Client: What surface of the target does this nanobody cover?

Consultant: A patch of helices and loops, plus a little strand, on a Bacillus protein of the Activator of Hsp90 ATPase 1 family. It mixes aromatic and aliphatic side chains with polar and charged ones.

Client: Here is the target sequence: MIAEIRKLTDGYIVKFERQFPYTAEEVWSVLTENSSFINIDILECQLNSVLEFTWDKDRVRFEIHNEENGTLLLLKEYIHELTDHTPRDVAGWHICLNLFSFVLEGEEKEFSKDEWQQWFEIYKDKIHEVRG

And the starting nanobody: EVQLQASGGGLVQPGGSLRLSCAASGITFNIYFMSWYRQAPGKQREVVATIDFFDYTNYQDSVEGRFTISRDMAKNTVYLQMNSLKPEDTAVYFCNADNIFNPGDDYWGQGTQVTVSS

The predicted pose of the binder on its target:
């Protein structure tokens, strides 16, 4: 699912949404029981609900919301300033969420540079549109 | 400068074990999709094992159950534990690191030779 990108008063927000037929605990376990976040600066951590951390000059926030038939996972990136690297970061988070989904679903799919490139071009255009 | 250094290859008998290591330097934040590849003489380089951002692993069918990929991000190192080695595992093994936030930064280690023969 493509991210929403909006201008804020003092920056930008990139928001991804993913829905899963799994519990908040299952989603939280995949999100947090890995080695990629070992050396990050945690800003907020609420068990089964919120993980927020710094990402270079920006902030990344995962939110897990219970729903009737599963959970809604939000990934919000709060961006201070748009740069030429911004579309790469957004494409990276898009692919990161796809990999996340594969783990939850037990699928054997791998990172594809071609898929990343396709999303990078899409997000480059969306960010250019938002910038004005 | 990012560098990958693969090591741990050698000569072993069939049924033996080896542990390959790939240490990364020049990376201040380790957000890479890591892979081991191998290339036998006269053959195309092929992926053997992968480990993603969430530590989910995938294996080539011919090595599944015998090889295990893992990583230690505190040491910026990925490993390939190779058990029950067969002559057909003989190849040069390469590690690859692919930054999913900037794929133009993917890196290859120099190869380490694994030879399985009696």
């Amino acid at each position: 699912m493509i991210a929403e990108i909006r201008k804020l008063t003092d920056g930008y927000i990139v928001k991804f949404e993913r829905q899963f037929p799994y519990t908040a605990e299952e989603v939280w376990s995949v999100l947090t029981e890995n080695s990629s976040f070992i050396n990050i600066d945690i800003l907020e951590c609420q068990l089964n609900s919120v993980l927020e951390f710094t990402w270079d000059k920006d902030r990344v926030r995962f939110e897990i919301h219970n729903e009737e038939n599963g959970t809604l996972l939000l990934l919000k990136e709060y961006i201070h300033e748009l740069t030429d690297h911004t579309p790469r970061d957004v494409a990276g988070w898009h692919i990161c969420l796809n990999l996340f989904s594969f783990v939850l679903e037990g699928e054997e799919k791998e990172f594809s540079k071609d898929e990343w490139q396709q999303w990078f071009e899409i997000y480059k255009d969306k960010i250019h549109e938002v910038r004005g | 400068e990012v560098q990958l250094q693969a090591s741990g290859g050698g000569l072993v008998q069939p049924g033996g074990s080896l542990r390959l290591s790939c240490a990364a330097s020049g990376i201040t934040f380790n957000i890479y999709f890591m892979s081991w590849y191998r290339q036998a003489p006269g053959k195309q380089r092929e992926v053997v094992a992968t480990i993603d951002f969430f530590d989910y692993t995938n294996y080539q069918d011919s090595v599944e159950g015998r090889f295990t990929i893992s990583r230690d991000m505190a040491k910026n190192t990925v490993y390939l534990q190779m058990n029950s080695l067969k002559p057909e595992d003989t190849a040069v093994y390469f590690c690859n690191a692919d930054n999913i936030f900037n794929p133009g930064d993917d890196y290859w280690g120099q190869g380490t030779q694994v030879t399985v023969s009696s």

Consultant: Numbering runs sequentially along each chain, without an antibody scheme. All structures here are modeled, and every effect on binding is an estimate that no experiment has checked.

Client: Let's compare each mutant with the best design so far. What does Pro103Arg do in the binder's CDR3?

Consultant: It brings a large predicted loss. Proline rests against target Phe111 and Trp116, while the arginine mutant cannot be placed reliably. A compact, rigid ring probably suits those aromatics better than a long, charged chain.

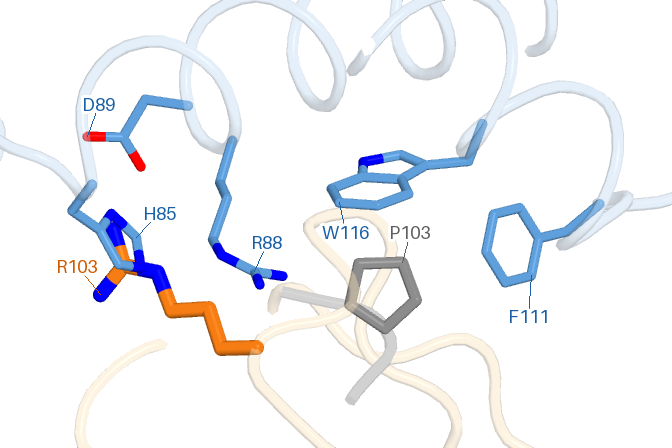
Pro103Arg overlaid on the earlier pose near target Phe111 and Trp116, with the old side chain gray, the new one orange and target residues blue. Here and below, any dashes link polar atoms that lie close in one sampled model; the text counts only contacts that most of the models share.

Client: And Phe53Gly, in CDR2?

Consultant: That is predicted to impair binding severely. Binder Phe53 touches target Ser36, Phe37 and Cys96, and its backbone hydrogen-bonds to Ser36. With glycine, no dependable arrangement emerges. Removing the side chain may leave a gap and loosen the loop.

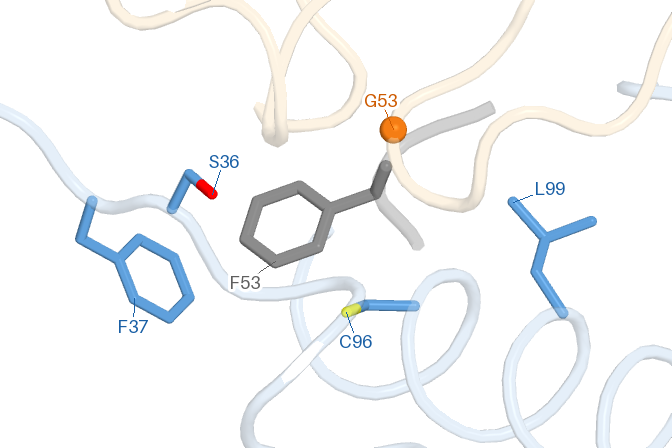
Phe53Gly with target Ser36, Phe37, Cys96 and Leu99.

Client: What about Phe101Leu in CDR3?

Consultant: The predicted loss is large. The binder's ring lies against target Trp55, Asp89, Gly92 and Trp93, and the mutant's placement is uncertain. Leucine is also hydrophobic, so this site may need a broad, flat face beside its tryptophans.

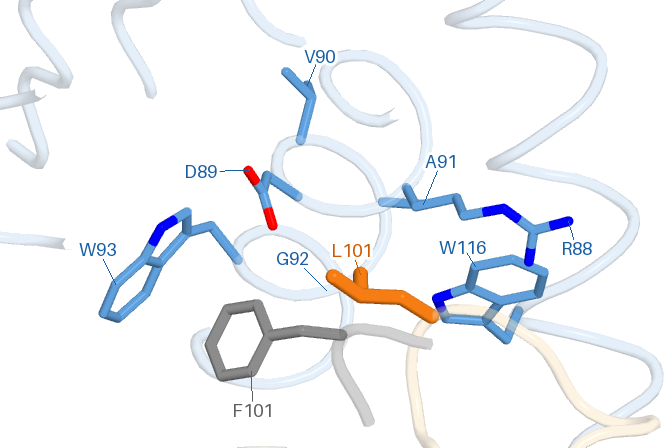
Phe101Leu overlaid on the earlier pose, with target Asp89, Gly92 and Trp93.

Client: How does Phe54Met fare in CDR2?

Consultant: It is predicted to impair binding. Binder Phe54 meets a nonpolar patch of target Cys96, Leu99 and Phe100. Methionine's contacts are unclear because the complex is uncertain, but a flexible chain plausibly fills that space less well than a ring.

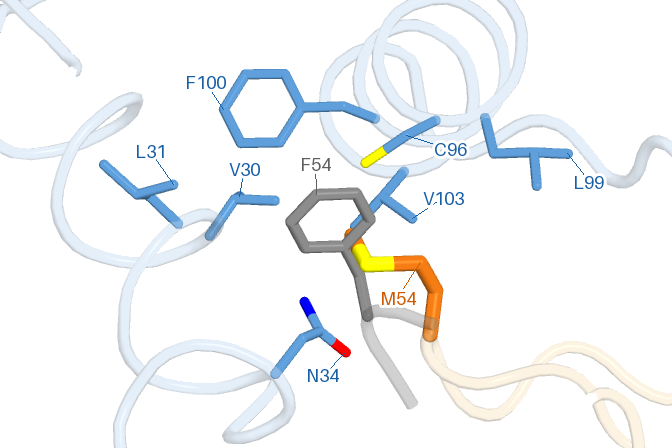
Phe54Met with target Cys96, Leu99, Phe100 and Val103.

Client: Suppose we combine CDR1 and CDR3 swaps, as Phe29Ile + Asn30Ser + Phe101Gln?

Consultant: A large predicted loss follows. Originally, binder Phe29 has no consistent contact and Asn30 only grazes target Ser36; the mutant has no trustworthy placement. Losing the ring at 101 is the likeliest cause, though the swaps aren't separated here.

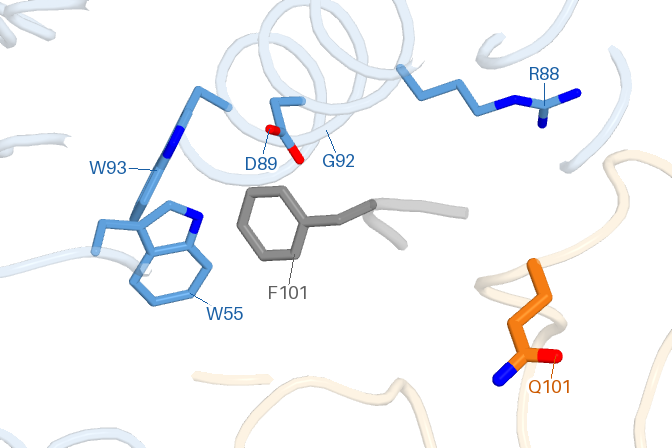
Phe101Gln overlaid on the earlier pose, with target Trp55, Asp89 and Trp93.

Client: What happens with Phe101Ile?

Consultant: Predicted binding falls sharply. The ring's contacts around target Trp55 and Trp93 give way to an unresolved complex. As with leucine, a branched aliphatic chain seems a poor substitute.

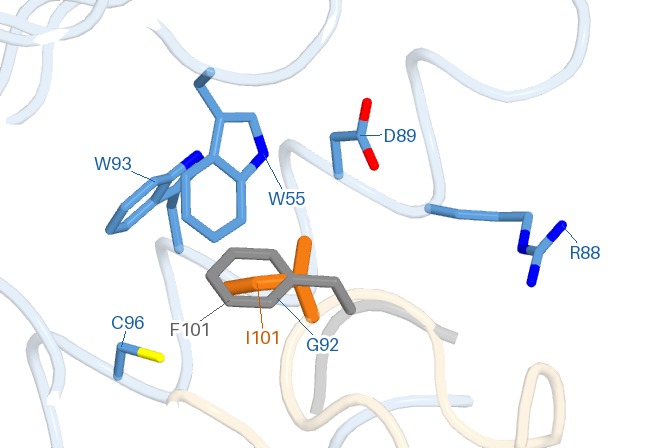
Phe101Ile with target Trp55, Gly92 and Trp93.

Client: And Phe54Val?

Consultant: It gives a large predicted loss, and the binder's position becomes doubtful. Valine is probably too short to span target Cys96, Leu99 and Phe100, which would fit the milder cost of the longer methionine.

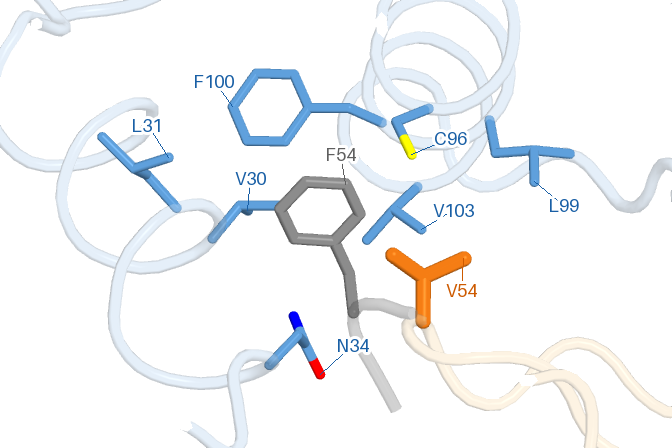
Phe54Val with target Cys96, Leu99 and Phe100.

Client: What does Ile31Phe do in CDR1?

Consultant: It is predicted to improve binding greatly, and is carried forward. Isoleucine touches only target Trp55. Phenylalanine also reaches Ser36, Phe37, Ile40 and Trp93, with a backbone hydrogen bond to Ser36, apparently filling an aromatic hollow. Binder Asn30 gains a hydrogen bond to the backbone of target Ile38, although binder Phe53 stops leaning on Ser36 and Phe37.

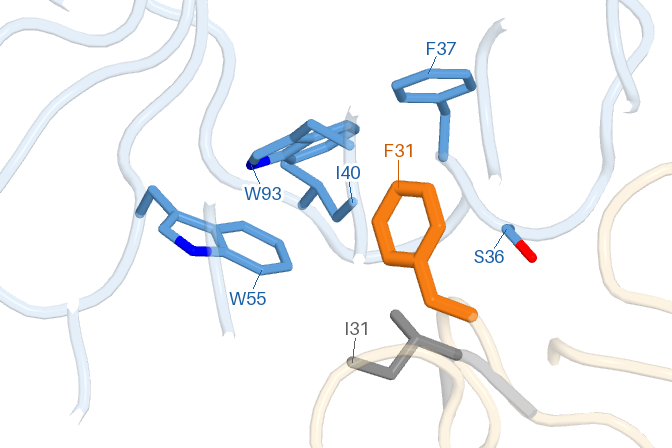
Ile31Phe with target Ser36, Phe37, Ile40, Trp55 and Trp93.

Client: On that design, how about Asp98Leu in CDR3?

Consultant: Predicted binding is essentially unchanged, so aspartate stays. Its starting salt bridge to target Lys113 is absent in this background, and leucine adds contact with target Phe111. Binder Phe54 meanwhile loses target Asn34 and Leu99, so the changes may cancel.

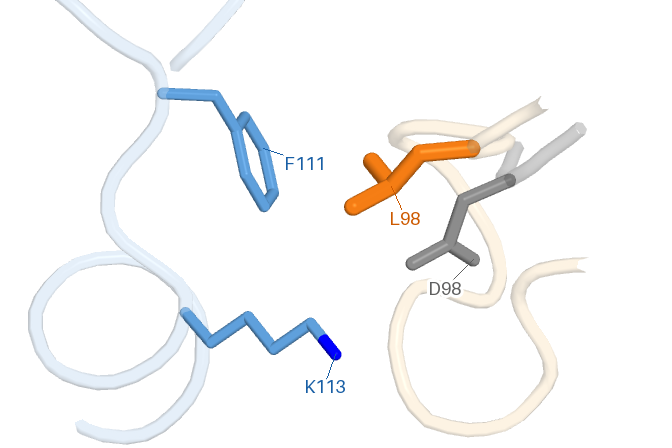
Asp98Leu with target Phe111 and Lys113.

Client: What about Phe33Val + Phe53Leu + Asn58Ser, across CDR1 and CDR2?

Consultant: Together they give a predicted gain and become the best design so far. Binder Val33 still touches target Phe111, and Leu53 keeps target Cys96 and Leu99, though the backbone bond to Ser36 goes. Binder Ser58 hydrogen-bonds to target Glu110, which asparagine only brushes. Smaller hydrophobic residues seem sufficient at 33 and 53, but no single swap can take the credit.

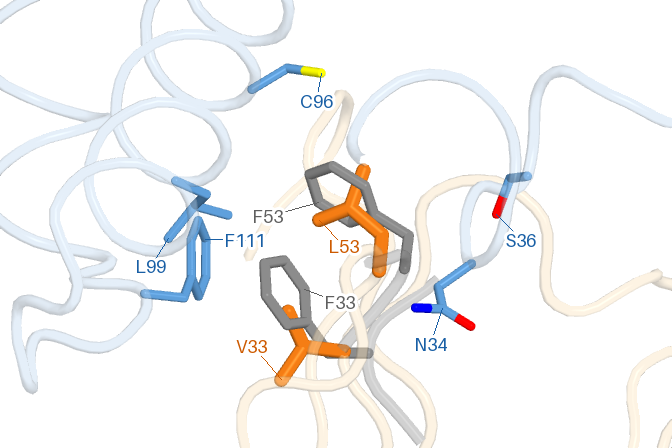
Phe53Leu and Phe33Val with target Cys96, Leu99 and Phe111.

Client: And Phe54Met + Asn102Ser + Pro103Lys, in CDR2 and CDR3?

Consultant: The predicted loss is large, and the binder shifts on the target. Met54 keeps much of the nonpolar patch but trades target Cys96 for Asn34. Ser102 lacks asparagine's hydrogen bond to target His85. Lys103 keeps target Trp116 and bonds to Gln117, but leaves Phe111. Methionine is already unfavorable alone in the starting design, and the other swaps may add to that.

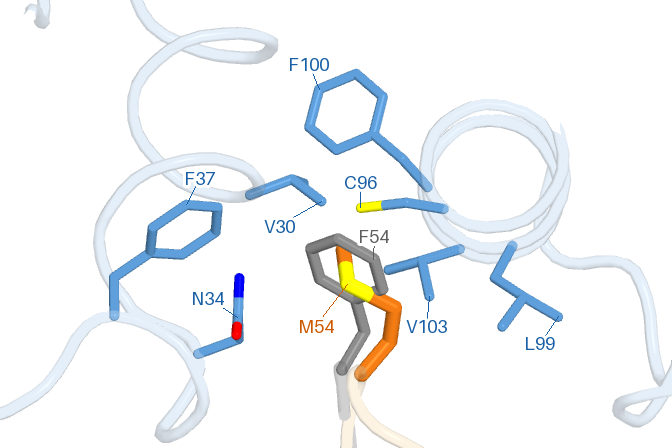
Phe54Met with target Asn34, Cys96, Leu99, Phe100 and Val103.

Client: How does Phe29Tyr + Phe54Gln + Asp55Trp fare, in CDR1 and CDR2?

Consultant: This mutant is predicted to impair binding. Polar Gln54 lets go of the nonpolar patch, while the binder's new Trp55 takes over target Leu99, Phe100 and Val103, but not Cys96. Tyr29 reaches the target's own Trp55, and binder Ser58 loses its bond to Glu110. A neighboring ring apparently doesn't make up for Phe54 in this combination.

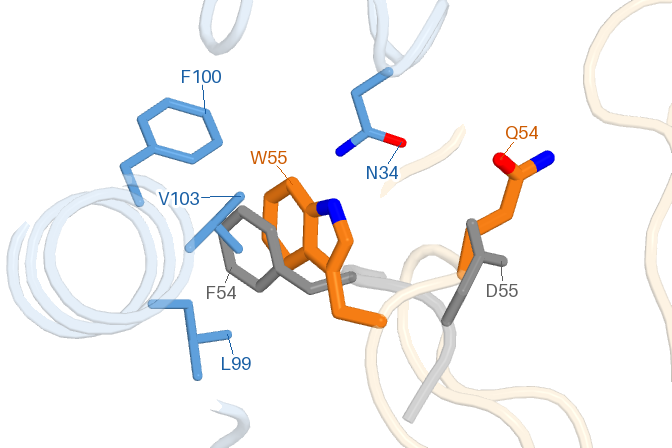
Phe54Gln and Asp55Trp, with the old binder overlaid on the new pose, near target Leu99, Phe100 and Val103.

Client: What of Leu53Pro + Phe54His + Phe101Tyr?

Consultant: Modeled binding drops steeply. The original residues cover the target from Cys96 and Leu99 to Trp55 and Trp93, and the mutant finds no convincing fit. Proline could distort CDR2, histidine is more polar, and tyrosine's hydroxyl may crowd its site. Any of them could be responsible.

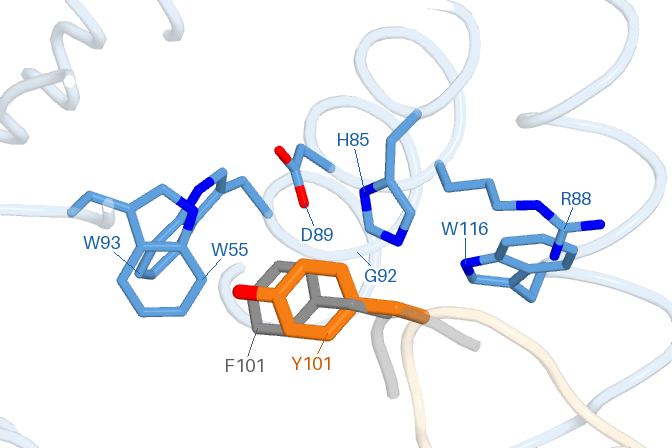
Phe101Tyr overlaid on the earlier pose, with target Trp55, Asp89, Gly92 and Trp93.

Client: And Phe101Gln by itself?

Consultant: That is a predicted loss. Glutamine keeps target Asp89 but gives up Trp55, Gly92 and Trp93. With the swap isolated, the inference is firmer that a polar amide cannot replace the ring against those tryptophans.

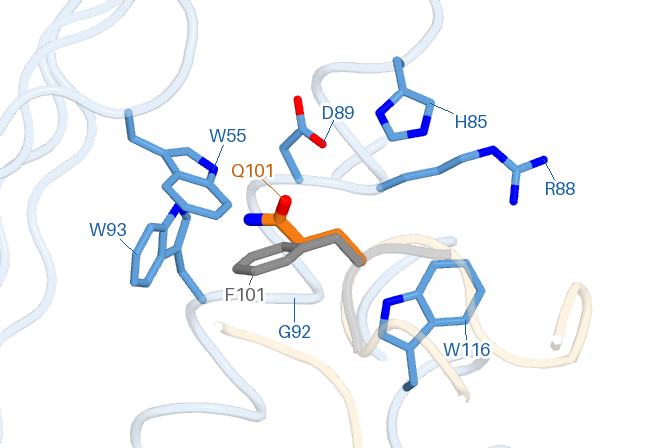
Phe101Gln with target Trp55, Asp89, Gly92 and Trp93.

Client: What does Asp55Asn do in CDR2?

Consultant: It is predicted to improve binding, and joins the best design so far. Both side chains merely skim target Asn34, so the contacts don't explain the gain. Removing a charge beside the nonpolar patch might help, but that is conjecture.

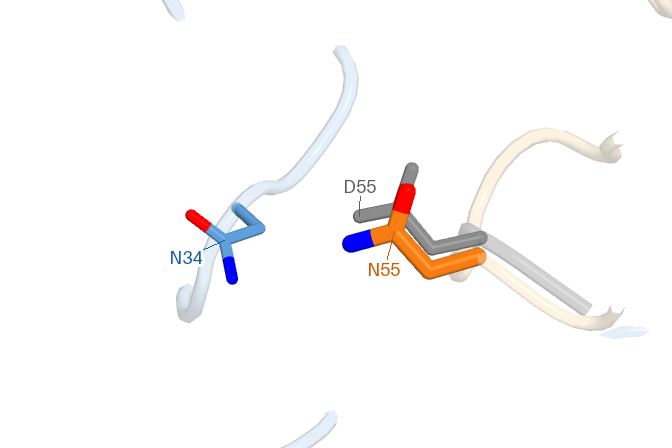
Asp55Asn with target Asn34.

Client: How does Asp98Leu behave in this background?

Consultant: The prediction is about level, and the swap isn't kept. Here aspartate does form a salt bridge with target Lys113. Leucine instead lies against Phe111 and Lys113, while binder Asp106 picks up the salt bridge, which may compensate.

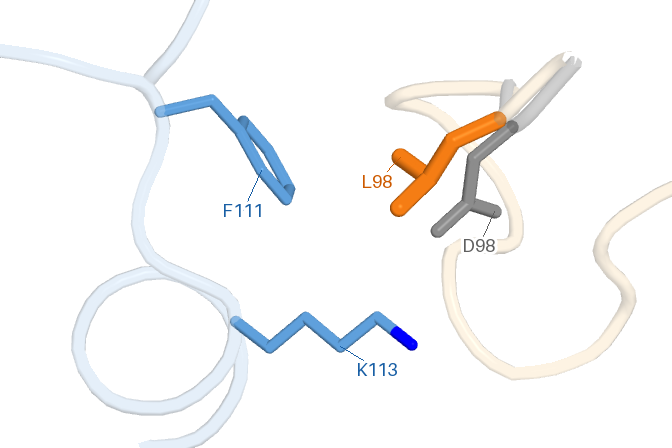
Asp98Leu beside target Phe111 and Lys113.

Client: And Asp52Ile + Pro103Thr + Asp106Glu, in CDR2 and CDR3?

Consultant: They produce a large predicted loss. Ile52 gains a fuller contact with target Leu99 and reaches Phe111, and Glu106 forms a new salt bridge with target Lys113. However, Thr103 loses proline's contact with Phe111, and binder Phe54 exchanges target Leu99 and Val103 for Val30 and Leu31. Those disruptions may outweigh the additions, though the blame can't be assigned to one swap.

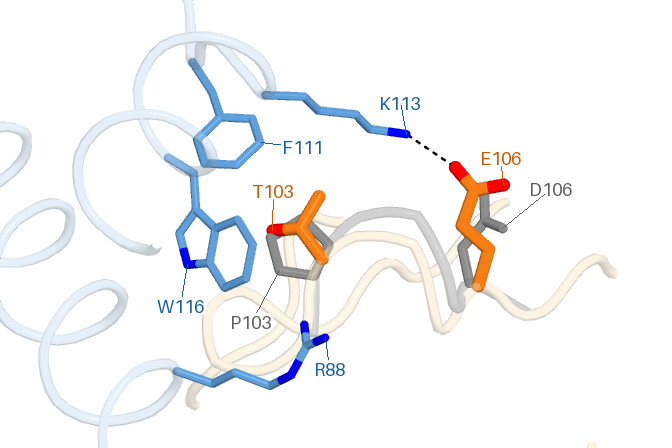
Pro103Thr and Asp106Glu with target Phe111, Lys113 and Trp116.

Client: Which design comes out best overall?

Consultant: The one carrying Ile31Phe + Phe33Val + Phe53Leu + Asp55Asn + Asn58Ser. It shows a large predicted gain over the start, with a confidently modeled interface.

Its sequence is: EVQLQASGGGLVQPGGSLRLSCAASGITFNFYVMSWYRQAPGKQREVVATIDLFNYTSYQDSVEGRFTISRDMAKNTVYLQMNSLKPEDTAVYFCNADNIFNPGDDYWGQGTQVTVSS

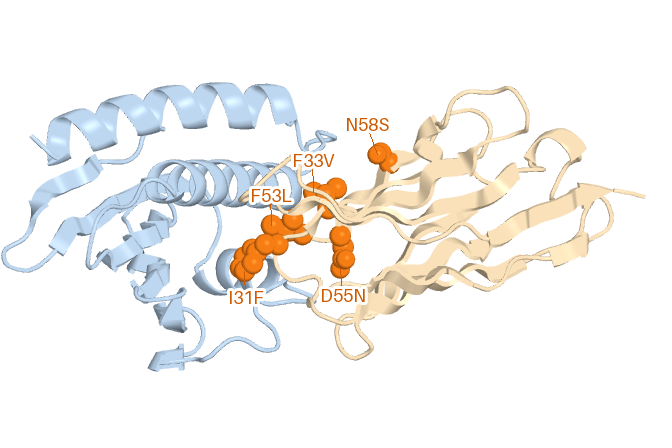
The whole final complex, with the target pale blue, the binder pale orange and side chains that differ from the start as orange spheres.

Client: So what does this target want from a binder?

Consultant: The predictions favor a phenylalanine anchor in each CDR. Binder Phe31 meets target Phe37, Trp55 and Trp93. Phe54 covers target Cys96, Leu99, Phe100 and Val103, and Phe101 lies on target Trp55, Asp89, Gly92 and Trp93. They also favor keeping binder Pro103 against target Phe111 and Trp116.

Around these, smaller hydrophobic residues serve at binder positions 33 and 53, at least alongside Ser58 bonding to target Glu110. Neutral asparagine is preferred to aspartate at binder position 55, while 98 accepts aspartate or leucine.

The predictions argue against aliphatic or polar replacements at 54 and 101, glycine at 53, and giving up proline at 103. In these mutants, new contacts elsewhere don't repay the loss of an anchor.